Mutational analysis of a nanobody designed against KilR

The starting design was a 126-residue nanobody (VHH) that could not be placed with confidence on its target, the killing protein KilR from Enterobacterales. All structures and binding outcomes described here were predicted, and none was measured.

Target sequence: MQFYGTTHLPRDNVQPGMLVRHKGRTWRASANVMQGLYLDSLAVKTRVTDELIEVCLDHRGQPATH

Starting nanobody: EVQLVESGGGLVQPGGSLRLSCAASGFTFSKNNYIHWVRRAPGKGEELVARLSLYDGRTYYADSVKGRFTISADISKNTAYLQMNSLRVEDTAVYYCARLQFRSARSPGPGFSVHWGQGTLVTVSS

Backbone model:
Amino acid sequence: MQFYGTTHLPRDNVQPGMLVRHKGRTWRASANVMQGLYLDSLAVKTRVTDELIEVCLDHRGQPATH
Amino acid sequence: EVQLVESGGGLVQPGGSLRLSCAASGFTFSKNNYIHWVRRAPGKGEELVARLSLYDGRTYYADSVKGRFTISADISKNTAYLQMNSLRVEDTAVYYCARLQFRSARSPGPGFSVHWGQGTLVTVSS
Repeated sequence: MQFYGTTHLPRDNVQPGMLVRHKGRTWRASANVMQGLYLDSLAVKTRVTDELIEVCLDHRGQPATH
Repeated sequence: EVQLVESGGGLVQPGGSLRLSCAASGFTFSKNNYIHWVRRAPGKGEELVARLSLYDGRTYYADSVKGRFTISADISKNTAYLQMNSLRVEDTAVYYCARLQFRSARSPGPGFSVHWGQGTLVTVSS
């Protein structure tokens, strides 16, 4: 996947399927619920509670998804 | 009834400057909005040129325009701008303004919406 930059969103605005940059890696958002934003597959609990989330963008500047 | 209207395009010689405007109506720019300038050159695909986050003020520029283009917004006039300096023939394109608005992940419906203007033509030629 080509890099077209990133943007920071409030965590509440991150949708499942978006690609997220976190701790030097790219993750797929799996769920976003009251307890936090989960990254990775649905079988793995990886939760982040940061207020701002760095998401990857596509060639049109929209959130990249996978 | 949401509209974005670009203006300021035209014919300019290499090395020249233009300032594009993107006037919004039917909504007010807000901190959950992201303003994009995207261009389409003849026979080519779309290229994100610049982006401004109204949330935190961060900007992005394509490598091809870094140092030459500046995105900005005047919220009191509900208008965004692209200042284009040191123009080159390869900057010839139709320039589109877009507003990206994100929604809460807990709300039903699409996670974000995009509103595009109709574009303004910039021609850089001797």

Residues are numbered sequentially along each chain, not by an antibody scheme. Each mutation was made in the best nanobody available at that point, termed the reference.

The first design carried Ala105Pro in CDR3, where the alanine had no assignable contacts. Given this mutation, the variant was expected to fall short of the reference in binding KilR. Its placement was also uncertain, which left the loss unexplained.

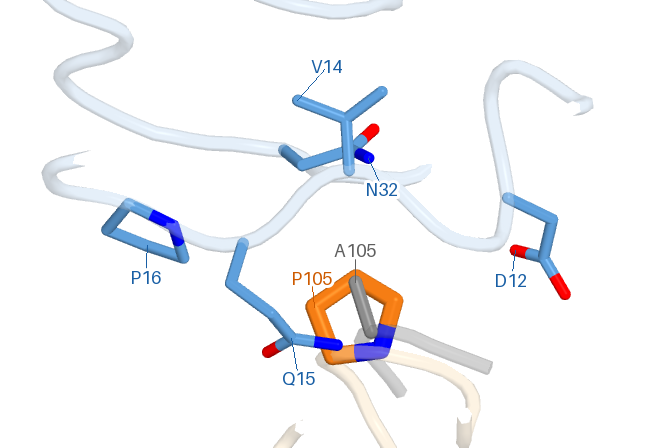
Ala105Pro is shown with the old side chain in gray, the new one in orange, and KilR Asp12, Val14, Gln15, Pro16 and Asn32 in blue. Dashes in these pictures mark polar contacts in a single prediction; the text goes by what most predictions agree on, which may be fewer bonds.

Ser104Gly removed the neighboring side chain, whose partners were likewise unknown. Against the reference, the variant lost on predicted affinity. No reliable binding mode emerged.

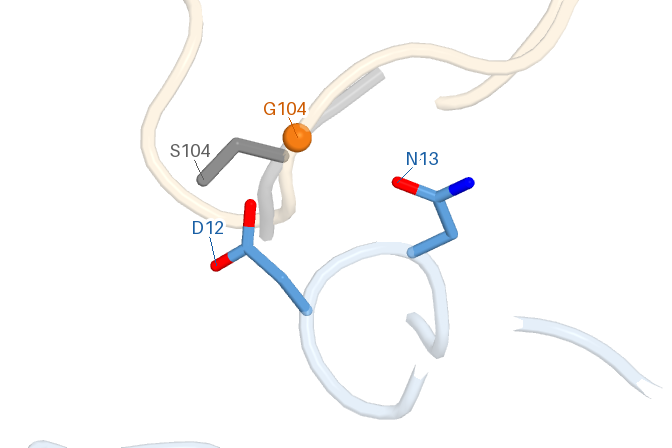
Ser104Gly is shown with KilR Asp12 and Asn13.

Phe112Leu replaced a CDR3 aromatic ring of undetermined contacts with a smaller, branched side chain. The mutation was predicted to leave binding about the same. The complex remained poorly defined.

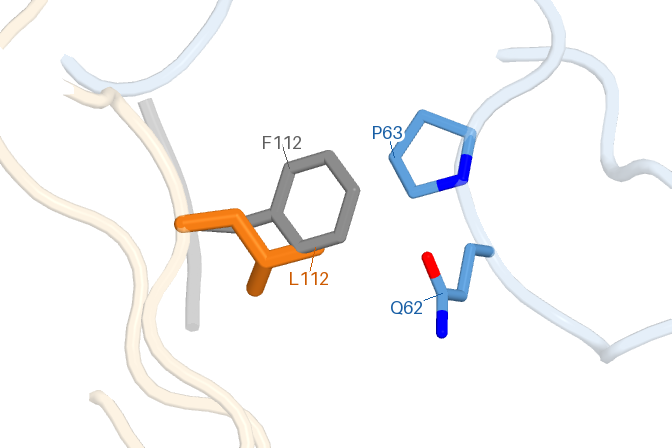
Phe112Leu is shown with KilR Gln62 and Pro63.

Phe112Trp enlarged the same ring. The variant was expected to surpass the reference in binding, and it became the new reference. The nanobody now had a defined position, with Trp112 lying against KilR Met18 and Pro63 and hydrogen bonding to Gln62. The indole probably anchored the loop by combining a broad nonpolar face with an NH donor, which phenylalanine and leucine side chains lack.

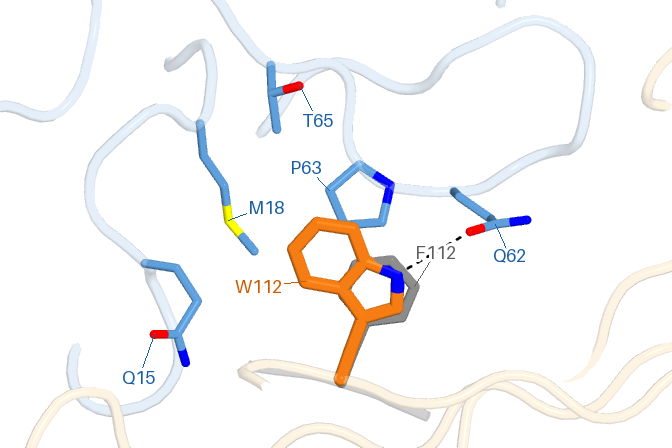
Phe112Trp is shown with KilR Met18, Gln62 and Pro63.

In this background, Ser104Arg replaced a serine that hydrogen bonded to KilR Asp12. The design lost to the reference on computed affinity. Arg104 nevertheless contacted Asp12 and formed a salt bridge with it. The charge pair may not have repaid the cost of ordering and desolvating a long side chain where a short hydroxyl already fitted.

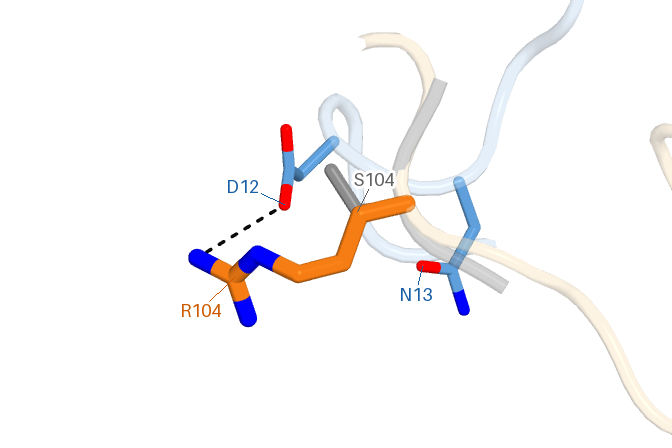
Ser104Arg is shown with KilR Asp12 and Asn13.

Trp112Tyr substituted a phenol for the indole that engaged KilR Met18, Gln62 and Pro63. The change was predicted to weaken binding. The nanobody could no longer be placed reliably, suggesting that an aromatic ring and a donor were insufficient without the size and geometry of tryptophan.

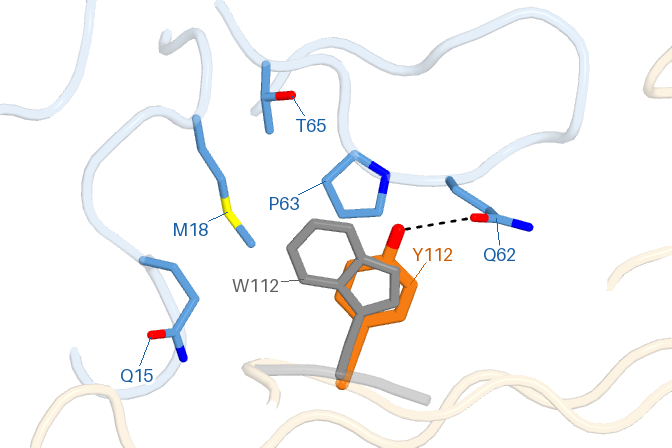
Trp112Tyr is shown with KilR Met18, Gln62 and Pro63.

Trp112Met offered the same KilR patch a flexible, nonpolar chain. This variant was expected to bind less well than the reference. Its orientation was uncertain, plausibly because methionine supplied neither the flat surface nor the side-chain donor.

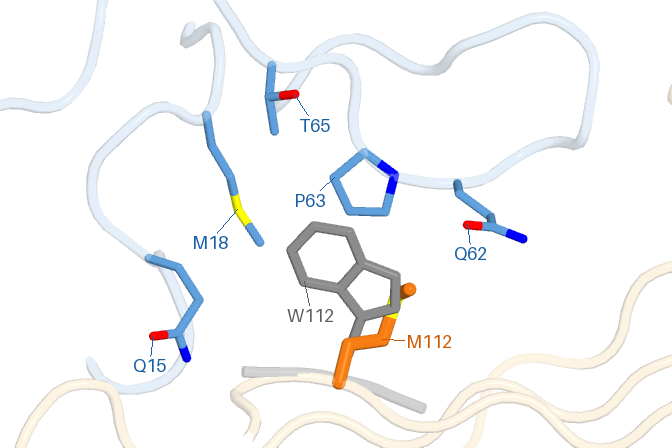
Trp112Met is shown with KilR Met18, Gln62 and Pro63.

Arg103Met removed the charge from a CDR3 residue whose backbone hydrogen bonded to KilR Gln15. The design roughly tied with the reference on predicted affinity and was not retained. Met103 kept the bond, consistent with a main-chain contact that did not need the arginine side chain.

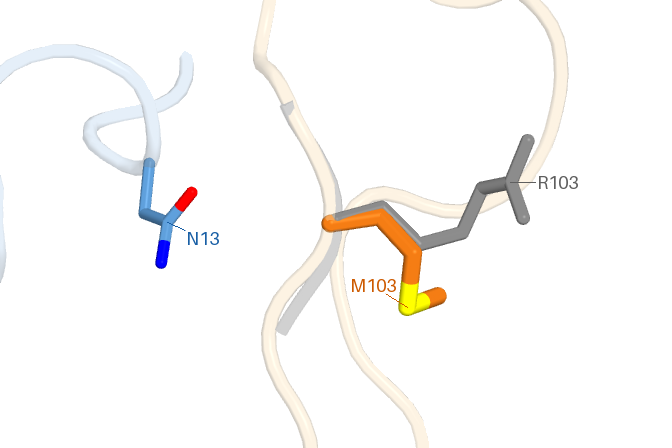
Arg103Met is shown with KilR Asn13.

Trp112Val put a short, branched residue in place of the ring that met KilR Met18, Gln62 and Pro63. The mutation was predicted to make binding far weaker. No dependable arrangement remained, and valine, the smallest residue tried here, was probably unable to span the patch.

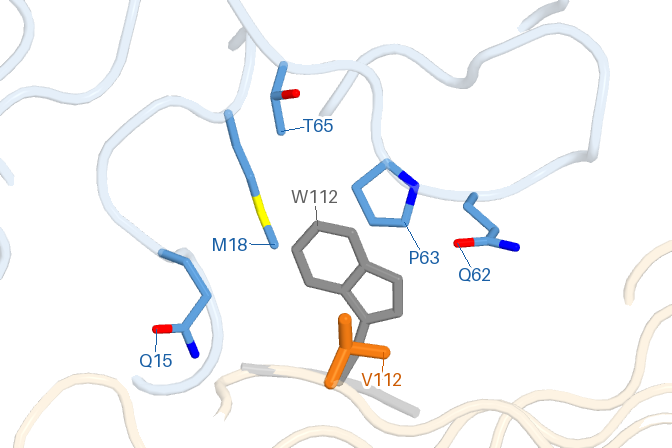
Trp112Val is shown with KilR Met18, Gln62 and Pro63.

Ser104Gly was tested again with Trp112 present, now removing a serine bonded to KilR Asp12. The variant was expected to fall short of the reference in binding. Its position was unresolved, perhaps reflecting both the missing hydroxyl and a looser loop.

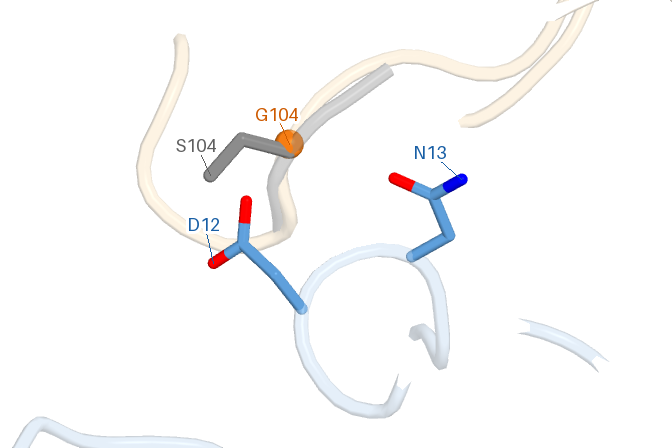
Ser104Gly is shown with KilR Asp12 and Asn13.

Ala105Gly trimmed a residue that rested against KilR Asn32 and shared a main-chain hydrogen bond with Asp12. Against the reference, it lost on modelled affinity, and the complex became uncertain. Glycine can make the same backbone bond, so the methyl group probably mattered for packing or for restraining the loop.

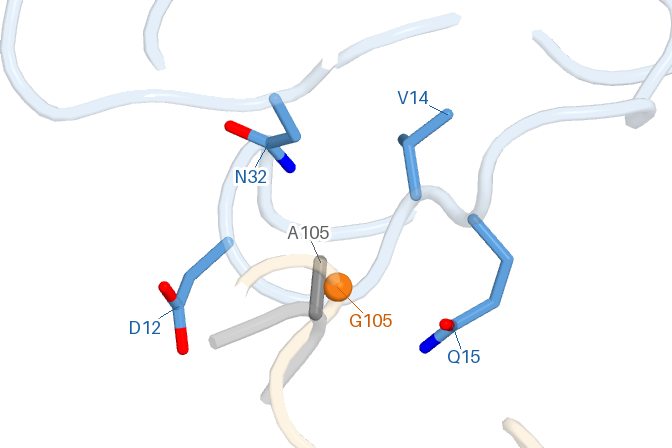
Ala105Gly is shown with KilR Asp12, Gln15 and Asn32.

Gly111Ser added a side chain to a CDR3 glycine that only grazed KilR Gln15. The addition was predicted to weaken binding. The variant lacked a clear binding mode, possibly because the loop needed glycine's backbone freedom to position the adjacent Trp112.

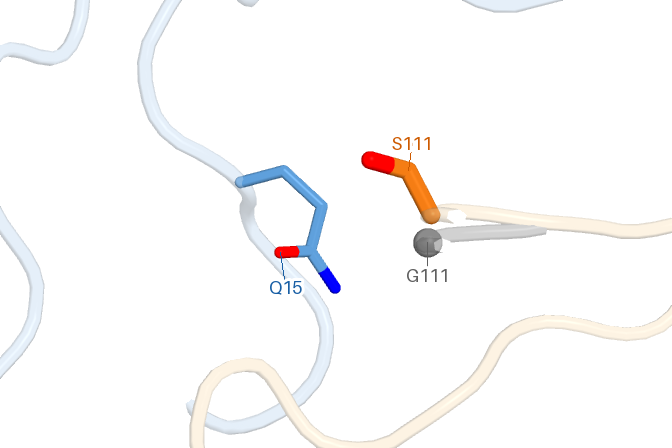
Gly111Ser is shown with KilR Gln15.

Phe102Asn exchanged a CDR3 ring nestled among KilR Leu9, Asn13, Met18 and Pro63 for a small amide. The variant was expected to fall far short of the reference in binding. It could not be positioned with confidence. Asparagine was probably too small and polar for this largely hydrophobic surface, part of which also supported nanobody Trp112.

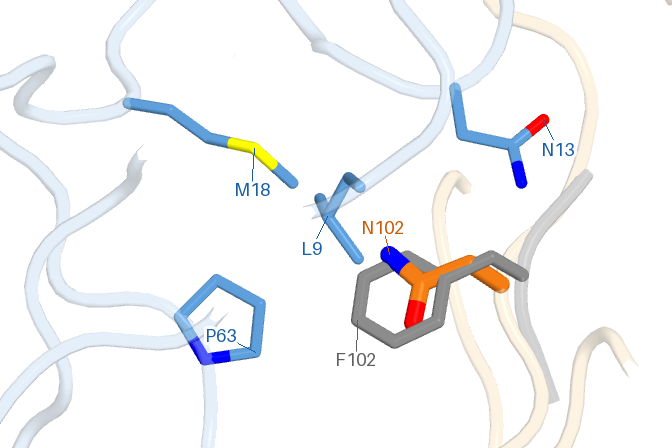
Phe102Asn is shown with KilR Leu9, Asn13, Met18 and Pro63.

Ala105Pro was revisited in the Trp112 background, where the alanine touched KilR Asn32 and paired with the backbone of Asp12. The design trailed the reference on predicted affinity and had no trustworthy placement. Proline lacks an amide hydrogen and restricts the main chain, either of which could have disrupted that pairing.

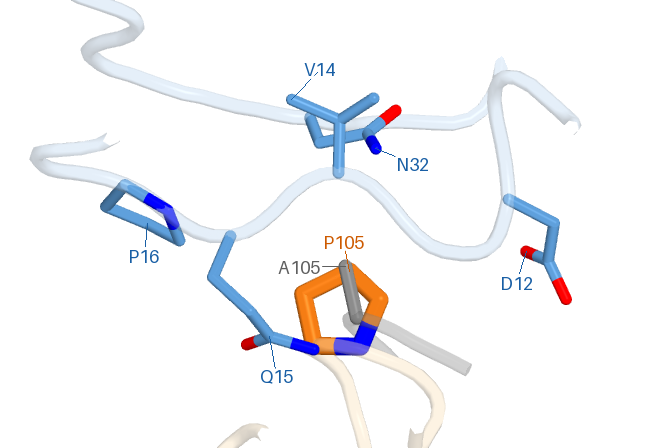
Ala105Pro is shown with KilR Asp12, Gln15 and Asn32.

Gly111Asn introduced an amide side chain at the glycine that brushed KilR Gln15. The mutation was expected to loosen binding. The orientation was again uncertain, which, together with the serine result, suggested little room or conformational tolerance for a side chain.

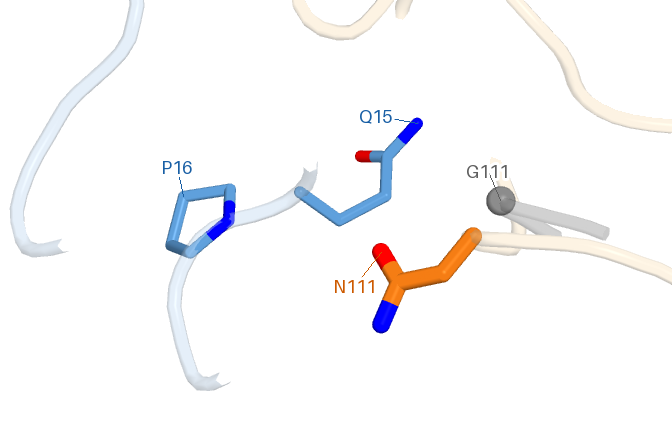
Gly111Asn is shown with KilR Gln15 and Pro16.

In CDR2, Tyr55Asp replaced a ring lying against KilR Pro10 and Leu52. The variant was expected to roughly equal the reference in binding, and tyrosine was kept. Asp55 made no persistent contact with KilR, so the ring's packing appeared to contribute little.

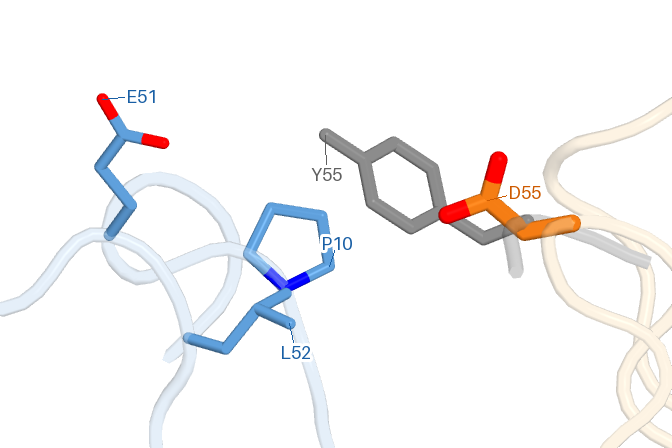
Tyr55Asp is shown with KilR Pro10, Glu51 and Leu52.

Arg51Thr shortened a CDR2 residue that pressed against KilR Thr7 and Leu57. The design won on predicted affinity and became the reference, with Trp112 retained. Thr51 made only slight contact with KilR Thr6 and Leu57, and nanobody Arg58 lost its hydrogen bond to KilR His8. The contacts therefore did not explain the gain, although removing a bulky charge from beside uncharged target residues may have helped.

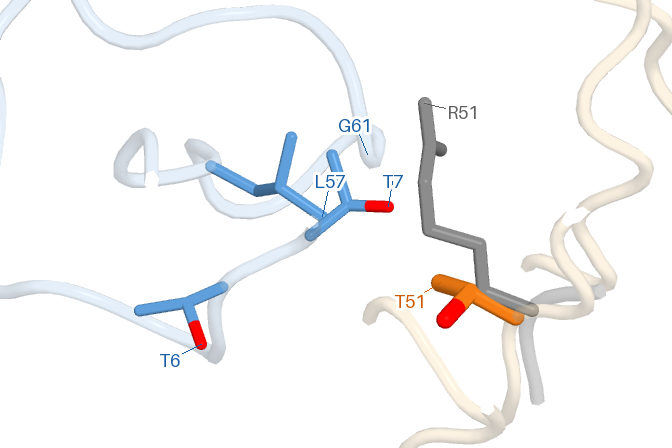
Arg51Thr is shown with KilR Thr6, Thr7, Leu57 and Gly61.

In CDR1, Tyr34Phe removed the hydroxyl from a residue that hydrogen bonded to the backbone of KilR His8 and leaned on Leu9. The mutation was predicted to make binding weaker. Phe34 contacted KilR Thr7 and Leu9, but this packing apparently did not compensate for the lost bond.

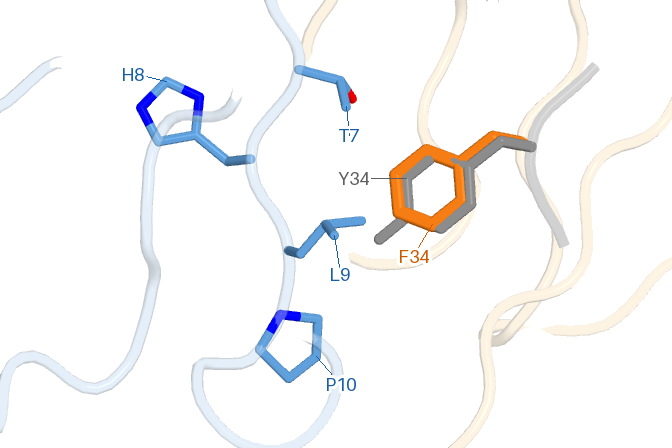
Tyr34Phe is shown with KilR Thr7, His8 and Leu9.

Arg103Tyr placed an aromatic ring on the residue whose backbone bonded to KilR Gln15. The variant was expected to surpass the reference in binding and was adopted. Tyr103 made the same backbone bond, so its contacts offered no explanation. Since methionine had made little difference, charge removal alone seemed insufficient, and the ring may have helped to shape the loop.

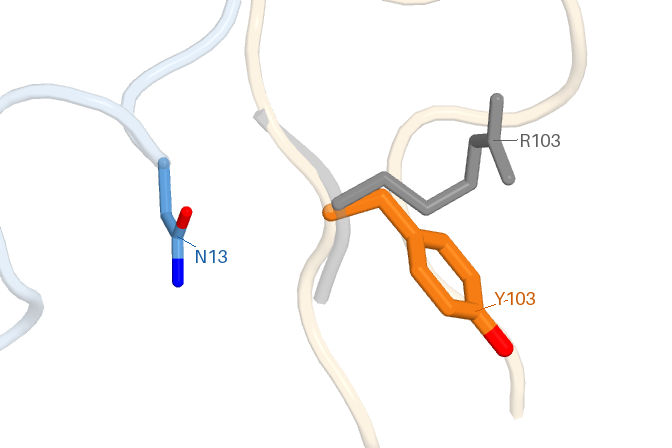
Arg103Tyr is shown with KilR Asn13.

The best design overall was Arg51Thr/Arg103Tyr/Phe112Trp. It had a confidently modelled interface and was predicted to bind far better than the starting nanobody.

Final nanobody: EVQLVESGGGLVQPGGSLRLSCAASGFTFSKNNYIHWVRRAPGKGEELVATLSLYDGRTYYADSVKGRFTISADISKNTAYLQMNSLRVEDTAVYYCARLQFYSARSPGPGWSVHWGQGTLVTVSS

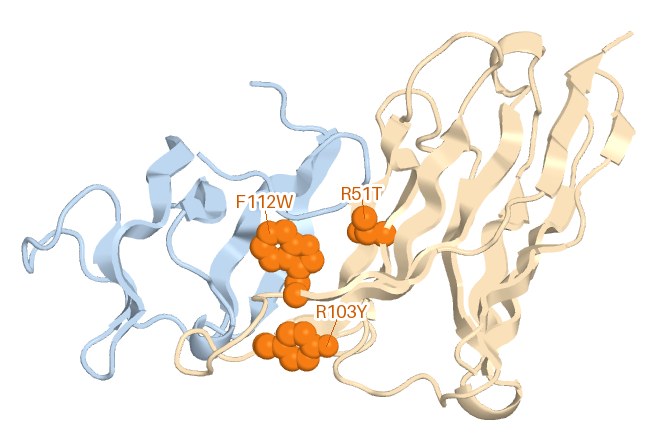
The final complex is shown with KilR in pale blue, the nanobody in pale orange and the Arg51Thr/Arg103Tyr/Phe112Trp side chains as orange spheres.

Taken together, the predictions favored a binder that covers KilR Met18 and Pro63 with large CDR3 aromatics, namely phenylalanine at 102 and tryptophan at 112, the latter also bonding to KilR Gln62. They favored the small Ser104 and Ala105 facing KilR Asp12, glycine at 111, and a tyrosine at 34 whose hydroxyl can reach the target backbone. Threonine at 51 and tyrosine at 103 were preferred to arginine for less evident reasons, while Tyr55 appeared replaceable. The final model also showed salt bridges from nanobody Arg106 to KilR Asp12 and from framework Glu46 to KilR Arg60, though neither was tested by mutation. The changes most disfavored were small residues in place of the aromatic anchors, as in Phe102Asn and Trp112Val. The predictions also argued against arginine or glycine at 104, glycine or proline at 105, a side chain at 111, and loss of the hydroxyl at 34.